# A minibinder for a PqqD family protein

The starting design is a 67-residue minibinder that lays its first strand alongside a strand of its target, a PqqD family protein from Erythrobacteraceae, and rests a helix on the neighbouring sheet.

Target sequence: MELTDRVQQSSEVVAREVGGETVLLHLTEGTYFGLNPVGGRIWSFLDGQVRTLGEVCAMLVEEYEVDESEARADVLALASDLCANGLLDTVKG

Starting design: SNNRPGREWEVLGEVNLSAEEVEEMYSREEREEILRSMGIDPERLSDEERLVYLNMYIAYKRYRARQ

Backbone model:
């Protein structure tokens, strides 16, 4: 994945906050995933939106005390994992 | 990756308890309180919908018990 990739939340996912963390259920696969507060903020940043991974990185750098290279590595890894599990979709055009 | 500081996510598993299994864990009153704590009105849901959210709560609780 690359910072120019555009992503959105999968329509197959139900999300709820439990104990200050975000729990995701993939409705078709029946698998549950948990996001820590940072991951939950990334998830909510995508609510109703298509965003590039670069925009996600910029949000993290601005809102958290992380450097750009670390944010990039973490966002690319997270997005790749969420796509592999069907939680996030890449968008063309 | 498996050893990154600030990991944002975890797999909680494929929790798929039956209604009977959930009822053995929680009374009706407890199940309703759980759903309301998640912002859900249990009276407006089907049995299947309630079971989904209760399994979601249990997945979270089991994950936290391992921490």
């Amino acid at each position: 994945m690359e910072l120019t990739d555009r992503v959105q939340q999968s329509s197959e996912v139900v999300a709820r906050e439990v104990g200050g963390e975000t729990v995701l259920l993939h409705l078709t696969e029946g698998t549950y995933f948990g996001l820590n507060p940072v991951g939950g903020r990334i998830w909510s940043f995508l609510d109703g939106q298509v965003r590039t991974l670069g925009e996600v990185c910029a949000m993290l750098v601005e809102e958290y005390e992380v450097d750009e290279s670390e944010a990039r590595a973490d966002v690319l890894a997270l997005a790749s994992d969420l796509c592999a599990n069907g939680l996030l979709d890449t968008v063309k055009g | 990756s498996n050893n990154r500081p600030g990991r944002e996510w975890e797999v909680l598993g494929e929790v798929n308890l039956s209604a009977e299994e959930v009822e053995e864990m929680y009374s009706r009153e407890e199940r309703e309180e759980i759903l309301r704590s998640m912002g859900i009105d249990p009276e407006r849901l089907s049995d299947e919908e309630r079971l989904v959210y209760l399994n979601m709560y249990i997945a979270y609780k089991r994950y936290r018990a391992r921490q």

Binder E10, L12 and G13 form backbone hydrogen bonds with target G34 and Y32. Just before this strand, binder W9 lies against target F33, L35, L78 and D81. The binder's third helix covers target V14, R16, V18, V23 and Y32, while its R64 pairs with target E21.

Structures and outcomes alike are computed, with each effect judged from a predicted interface and nothing measured in a laboratory. Each mutant is built from the running best and compared with it.

## W9L

W9L is predicted to be strongly beneficial and becomes the running best. This loop position gives up target L78 and a hydrogen bond to D81, but still touches F33, L35 and D81 and now reaches L82, N85 and L87. Leucine probably fits the hydrophobic hollow between the target's strand and helix better than the broad indole does.

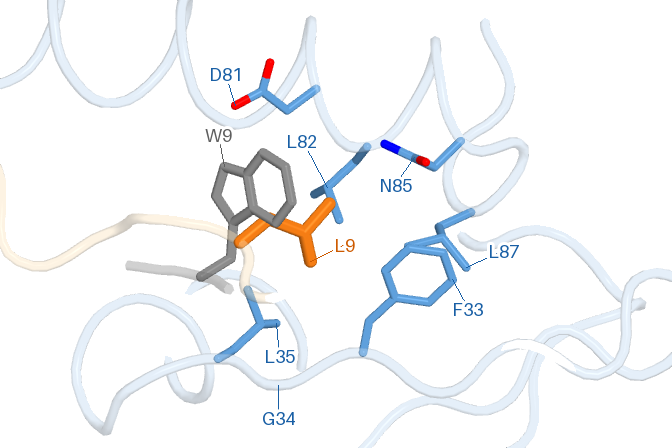
W9L, with the old side chain gray, the new one orange, and target residues including F33, L35, L82 and L87 blue. Dashes in these pictures mark polar contacts in a single prediction; a bond that most other predictions lack is treated as absent in the text.

## M56H and Y60W

Together, M56H and Y60W have a large negative predicted effect and are dropped. In the third helix, H56 hydrogen-bonds to the backbone of target V14 but loses R16, while binder W60 stays on target V18 and V23 and hydrogen-bonds to E21. Burying a polar histidine or accommodating a larger ring could be costly; the pair does not distinguish them.

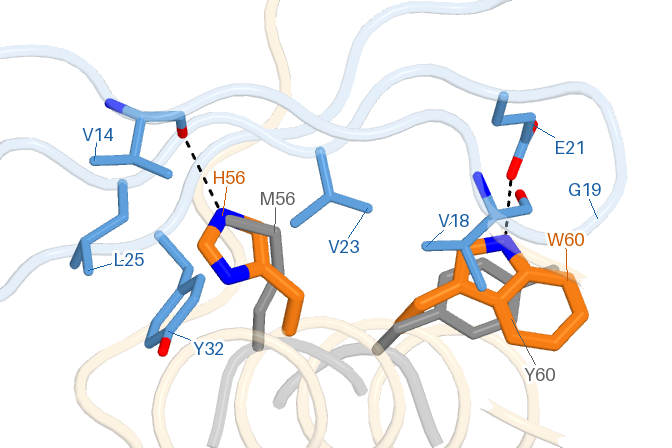
M56H and Y60W beside target V14, V18, E21, V23 and Y32.

## E14D

E14D is predicted to be neutral and is not kept. The loop glutamate only grazes target E29 through Y32, whereas aspartate hydrogen-bonds to T31. Such a peripheral bond may gain little over bonding to water.

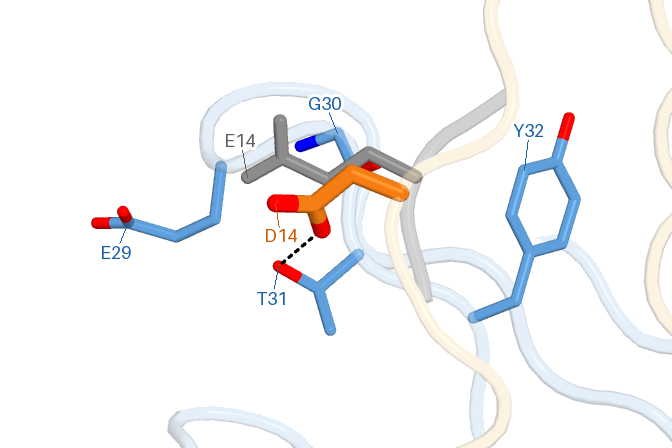
E14D beside target E29, G30, T31 and Y32.

## E10P and M38F

The mutant carrying E10P and M38F is predicted to be strongly deleterious, leaving the running best unchanged. Proline retains the strand's backbone bond to target G34. In the second helix, phenylalanine still touches target R16 and V18 but loses methionine's backbone bond to R16. That loss, or strain from proline in a strand, may be responsible.

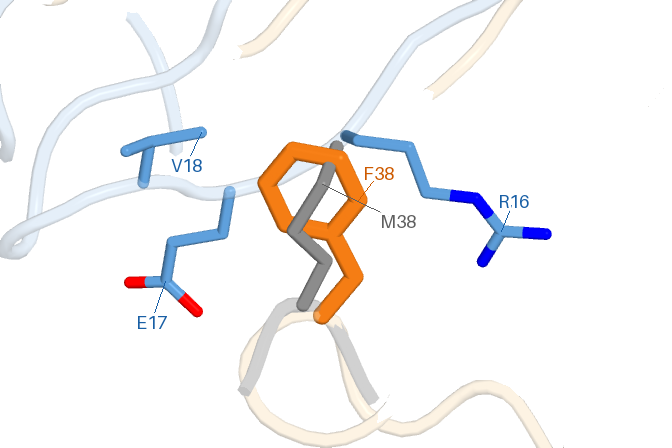
M38F beside target R16, E17 and V18.

## R7M and V52M

For R7M with V52M the predicted effect is positive, and both are carried forward. Loop residue M7 gives up a salt bridge to target D74 while staying against target V38, L60 and D74. In the third helix, M52 reaches target V14 and L25, where valine had little contact, and binder Y53 gains a hydrogen bond to target R16. Flexible nonpolar chains plausibly suit both patches, though neither mutation is tested alone.

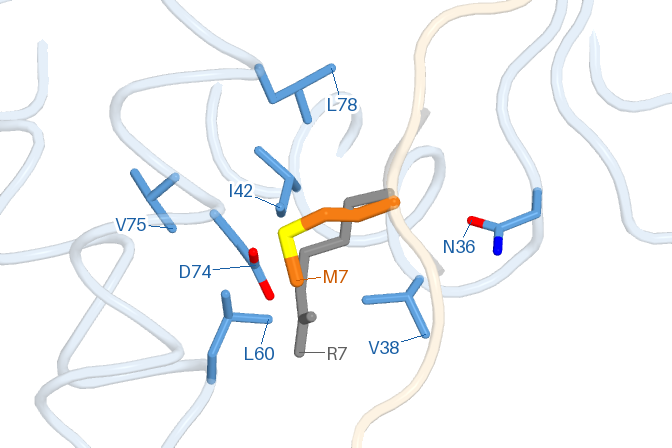
R7M among target V38, I42, L60, D74 and L78.

## Y60A

Y60A is predicted to be deleterious, so tyrosine stays. Its ring spans target V18, E21 and V23, whereas alanine reaches only V18. New contacts from binder Y63 and R64 apparently cannot compensate for uncovering this part of the sheet.

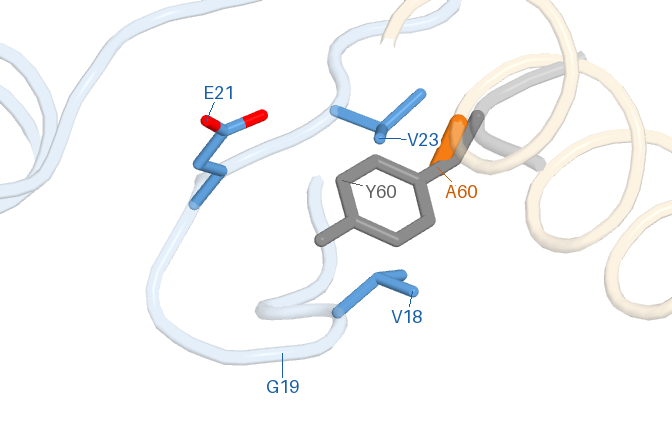
Y60A beside target V18, G19, E21 and V23.

## L9A and Y53M

Combining L9A with Y53M gives a strongly negative predicted effect, and neither is kept. Alanine retains target F33 but withdraws from L35, L82, N85 and L87. In the third helix, M53 loses target V14 and the hydrogen bond to R16. An underfilled hollow is a likely cost, although both mutations remove packing.

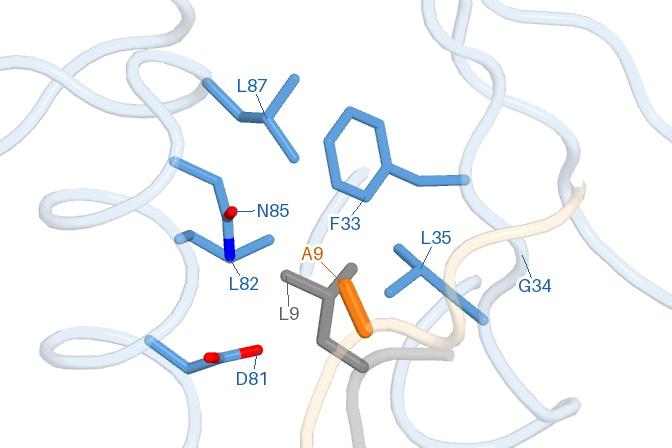
L9A among target F33, L35, D81, L82 and L87.

## N3F and P5V

N3F and P5V are together predicted to be neutral, and the running best stands. In the binder's opening loop, N3 merely brushes target E65, and phenylalanine finds no lasting partner. Valine exchanges proline's contact with target V38 for a glancing one with N36. Added hydrophobicity seems to offer little without a surface to cover.

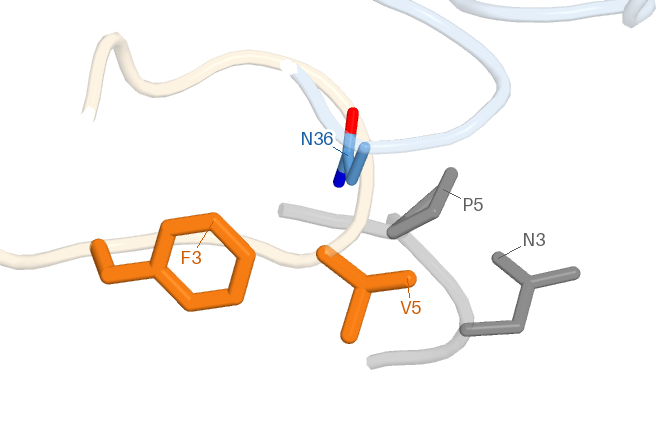
N3F and P5V near target N36, with the old binder laid onto the new pose.

## V15L and I40L

V15L with I40L is predicted to be beneficial, giving a new running best. Both loop positions keep their partners, target Y32 and R16 respectively. Elsewhere, binder M7 reaches target L78, and the backbones of binder M38 and G39 hydrogen-bond to target R16 as binder Y53 loses its bond. The unchanged local contacts do not explain the gain, which may reflect a small resettling of the interface.

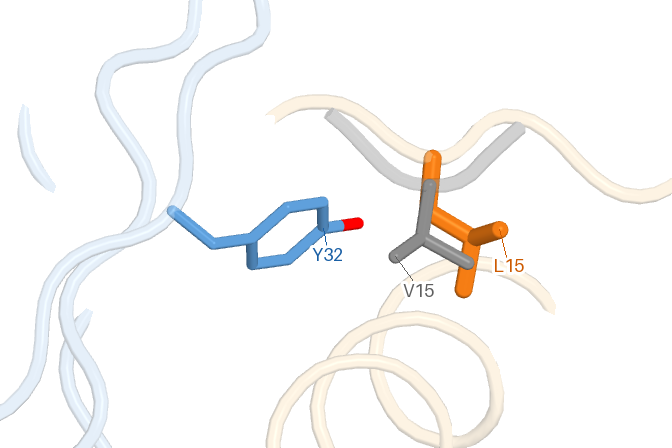
V15L beside target Y32.

## M56L and Y60H

No appreciable change is predicted for M56L with Y60H, and the pair is set aside. Leucine keeps target R16, V23 and Y32 but loses V14 and A15. Histidine preserves tyrosine's packing against target V18 and V23 and its hydrogen bond to E21. Both replacements appear to cover enough of the sheet.

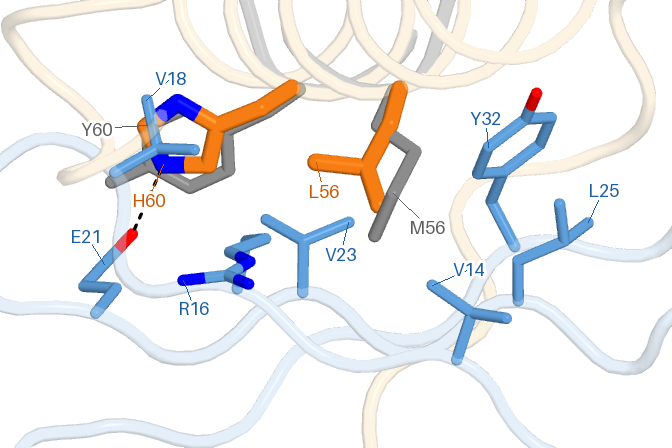
M56L and Y60H beside target R16, V18, E21, V23 and Y32.

## P5K and G13L

The predicted effect of P5K with G13L is strongly negative, so both are discarded. Lysine loses proline's contact with target V38, and neighbouring binder R4 loses its salt bridge to target D74. Leucine scarcely meets target Y32, and glycine's backbone bond to it disappears. The strand pairing may need glycine's conformational freedom, though the disturbed loop could also matter.

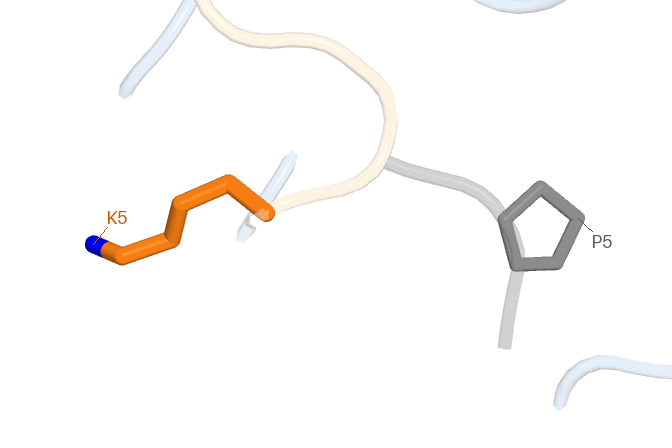
P5K, with the old binder laid onto the new pose and no target residue close enough to draw.

## L15K and Y60L

L15K and Y60L are jointly predicted to be beneficial and enter the running best. Lysine largely releases target Y32, while binder N16 gains a hydrogen bond to that tyrosine and binder E14 gains one to target T31. Binder L60 covers target V18, E21 and V23 without the former hydrogen bond to E21. The gain could come from the loop's new polar contacts, leucine's fit against the valines, or both.

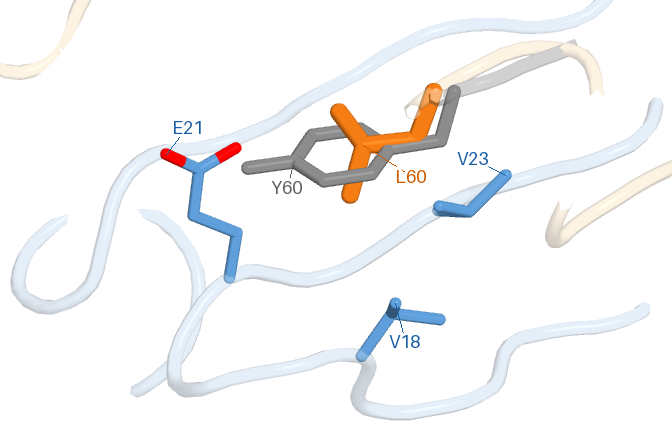
Y60L beside target V18, E21 and V23.

## M56G

M56G has a negative predicted effect and is not adopted. Methionine spans target V14, A15, R16, V23, L25 and Y32; glycine only skims V23 and Y32. Binder M52, A59 and L60 also lose contacts, suggesting that this side chain seats the surrounding helix. Glycine may destabilize the helix as well.

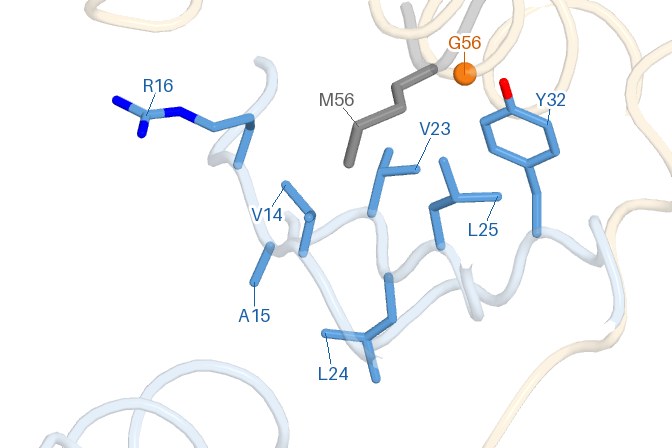
M56G beside target V14, R16, V23, L25 and Y32.

## Y53F and R64F

Y53F plus R64F is predicted to be deleterious, and the running best holds. Binder F53 retains target V14 and R16. Further along the helix, F64 still touches target E21 but cannot form arginine's salt bridge. Losing that charge pair is a plausible cause, though it is not isolated here.

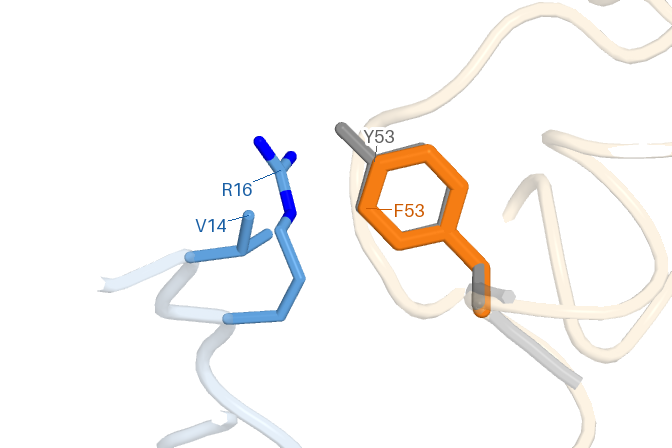
Y53F beside target V14 and R16.

## V11W and L40Y

With V11W and L40Y, the predicted effect is negative, and neither is retained. Strand residue W11 touches target F33 just as valine does. Binder Y40 and Y53 gain hydrogen bonds to target R16, but binder M38 loses its hold on that arginine, and binder E14 loses its bond to target T31. The larger rings may displace more useful contacts than they add.

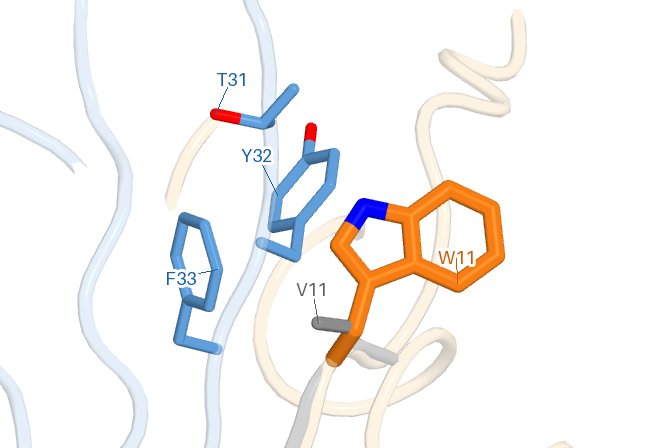
V11W beside target T31, Y32 and F33.

## M38Q and Y53D

The M38Q and Y53D mutant is predicted to be deleterious and is dropped. Glutamine makes only faint contact with target R16 and V18, where methionine packs. Aspartate forms a salt bridge with target R16 but leaves V14. A complementary charge apparently does not repay the lost nonpolar packing.

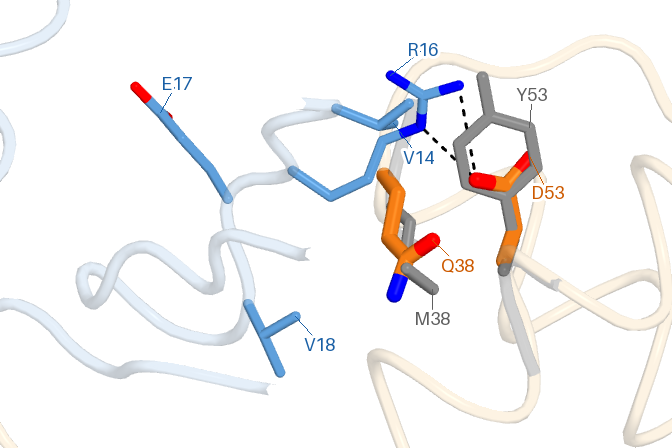
M38Q and Y53D beside target V14, R16, E17 and V18.

## R7M, W9L, V15K, I40L, V52M and Y60L combined

The best design overall carries these six mutations. It ranks far above the start, and its interface is predicted with confidence.

Final design: SNNRPGMELEVLGEKNLSAEEVEEMYSREEREEILRSMGLDPERLSDEERLMYLNMYIALKRYRARQ

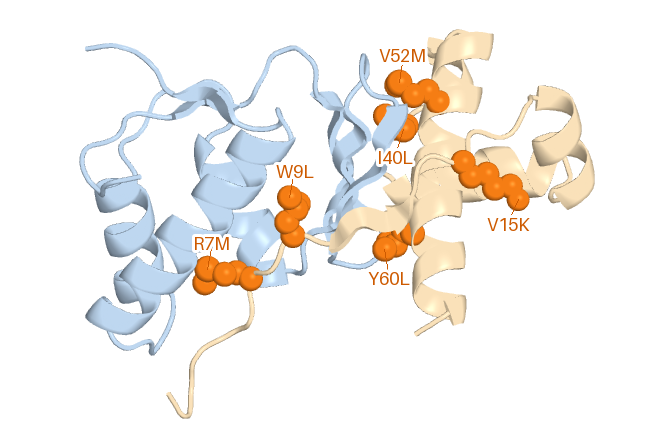
The whole final complex, with the target pale blue, the binder pale orange and side chains that differ from the start as orange spheres.

## What this target wants from a binder

The predictions favor a paired strand flanked by nonpolar packing. Binder positions 10, 12 and 13 supply backbone bonds to target G34 and Y32, with glycine retained at 13. On one side, leucine at binder position 9 fits among target F33, L35, L82 and L87, the clearest gain from a single mutation. Methionine at binder position 7 lies against the adjacent target helices.

On the other side, the target's sheet favors a substantial nonpolar side chain at binder position 56 and something larger than alanine at 60, with methionine and leucine in the best design. Binder M38, L40, M52 and Y53 pack around target V14 and R16, and binder R64 supplies a positive charge for target E21.

The predictions disfavor cutting binder position 56 to glycine or 60 to alanine. Paired mutations also caution, less specifically, against alanine at 9, proline or extra bulk in the strand, larger rings at 38, 40 or 60, polar replacements at 38, 53 or 56, and removing the charge at 64. An added hydrogen bond or salt bridge is no assurance of better predicted binding, especially when it costs packing.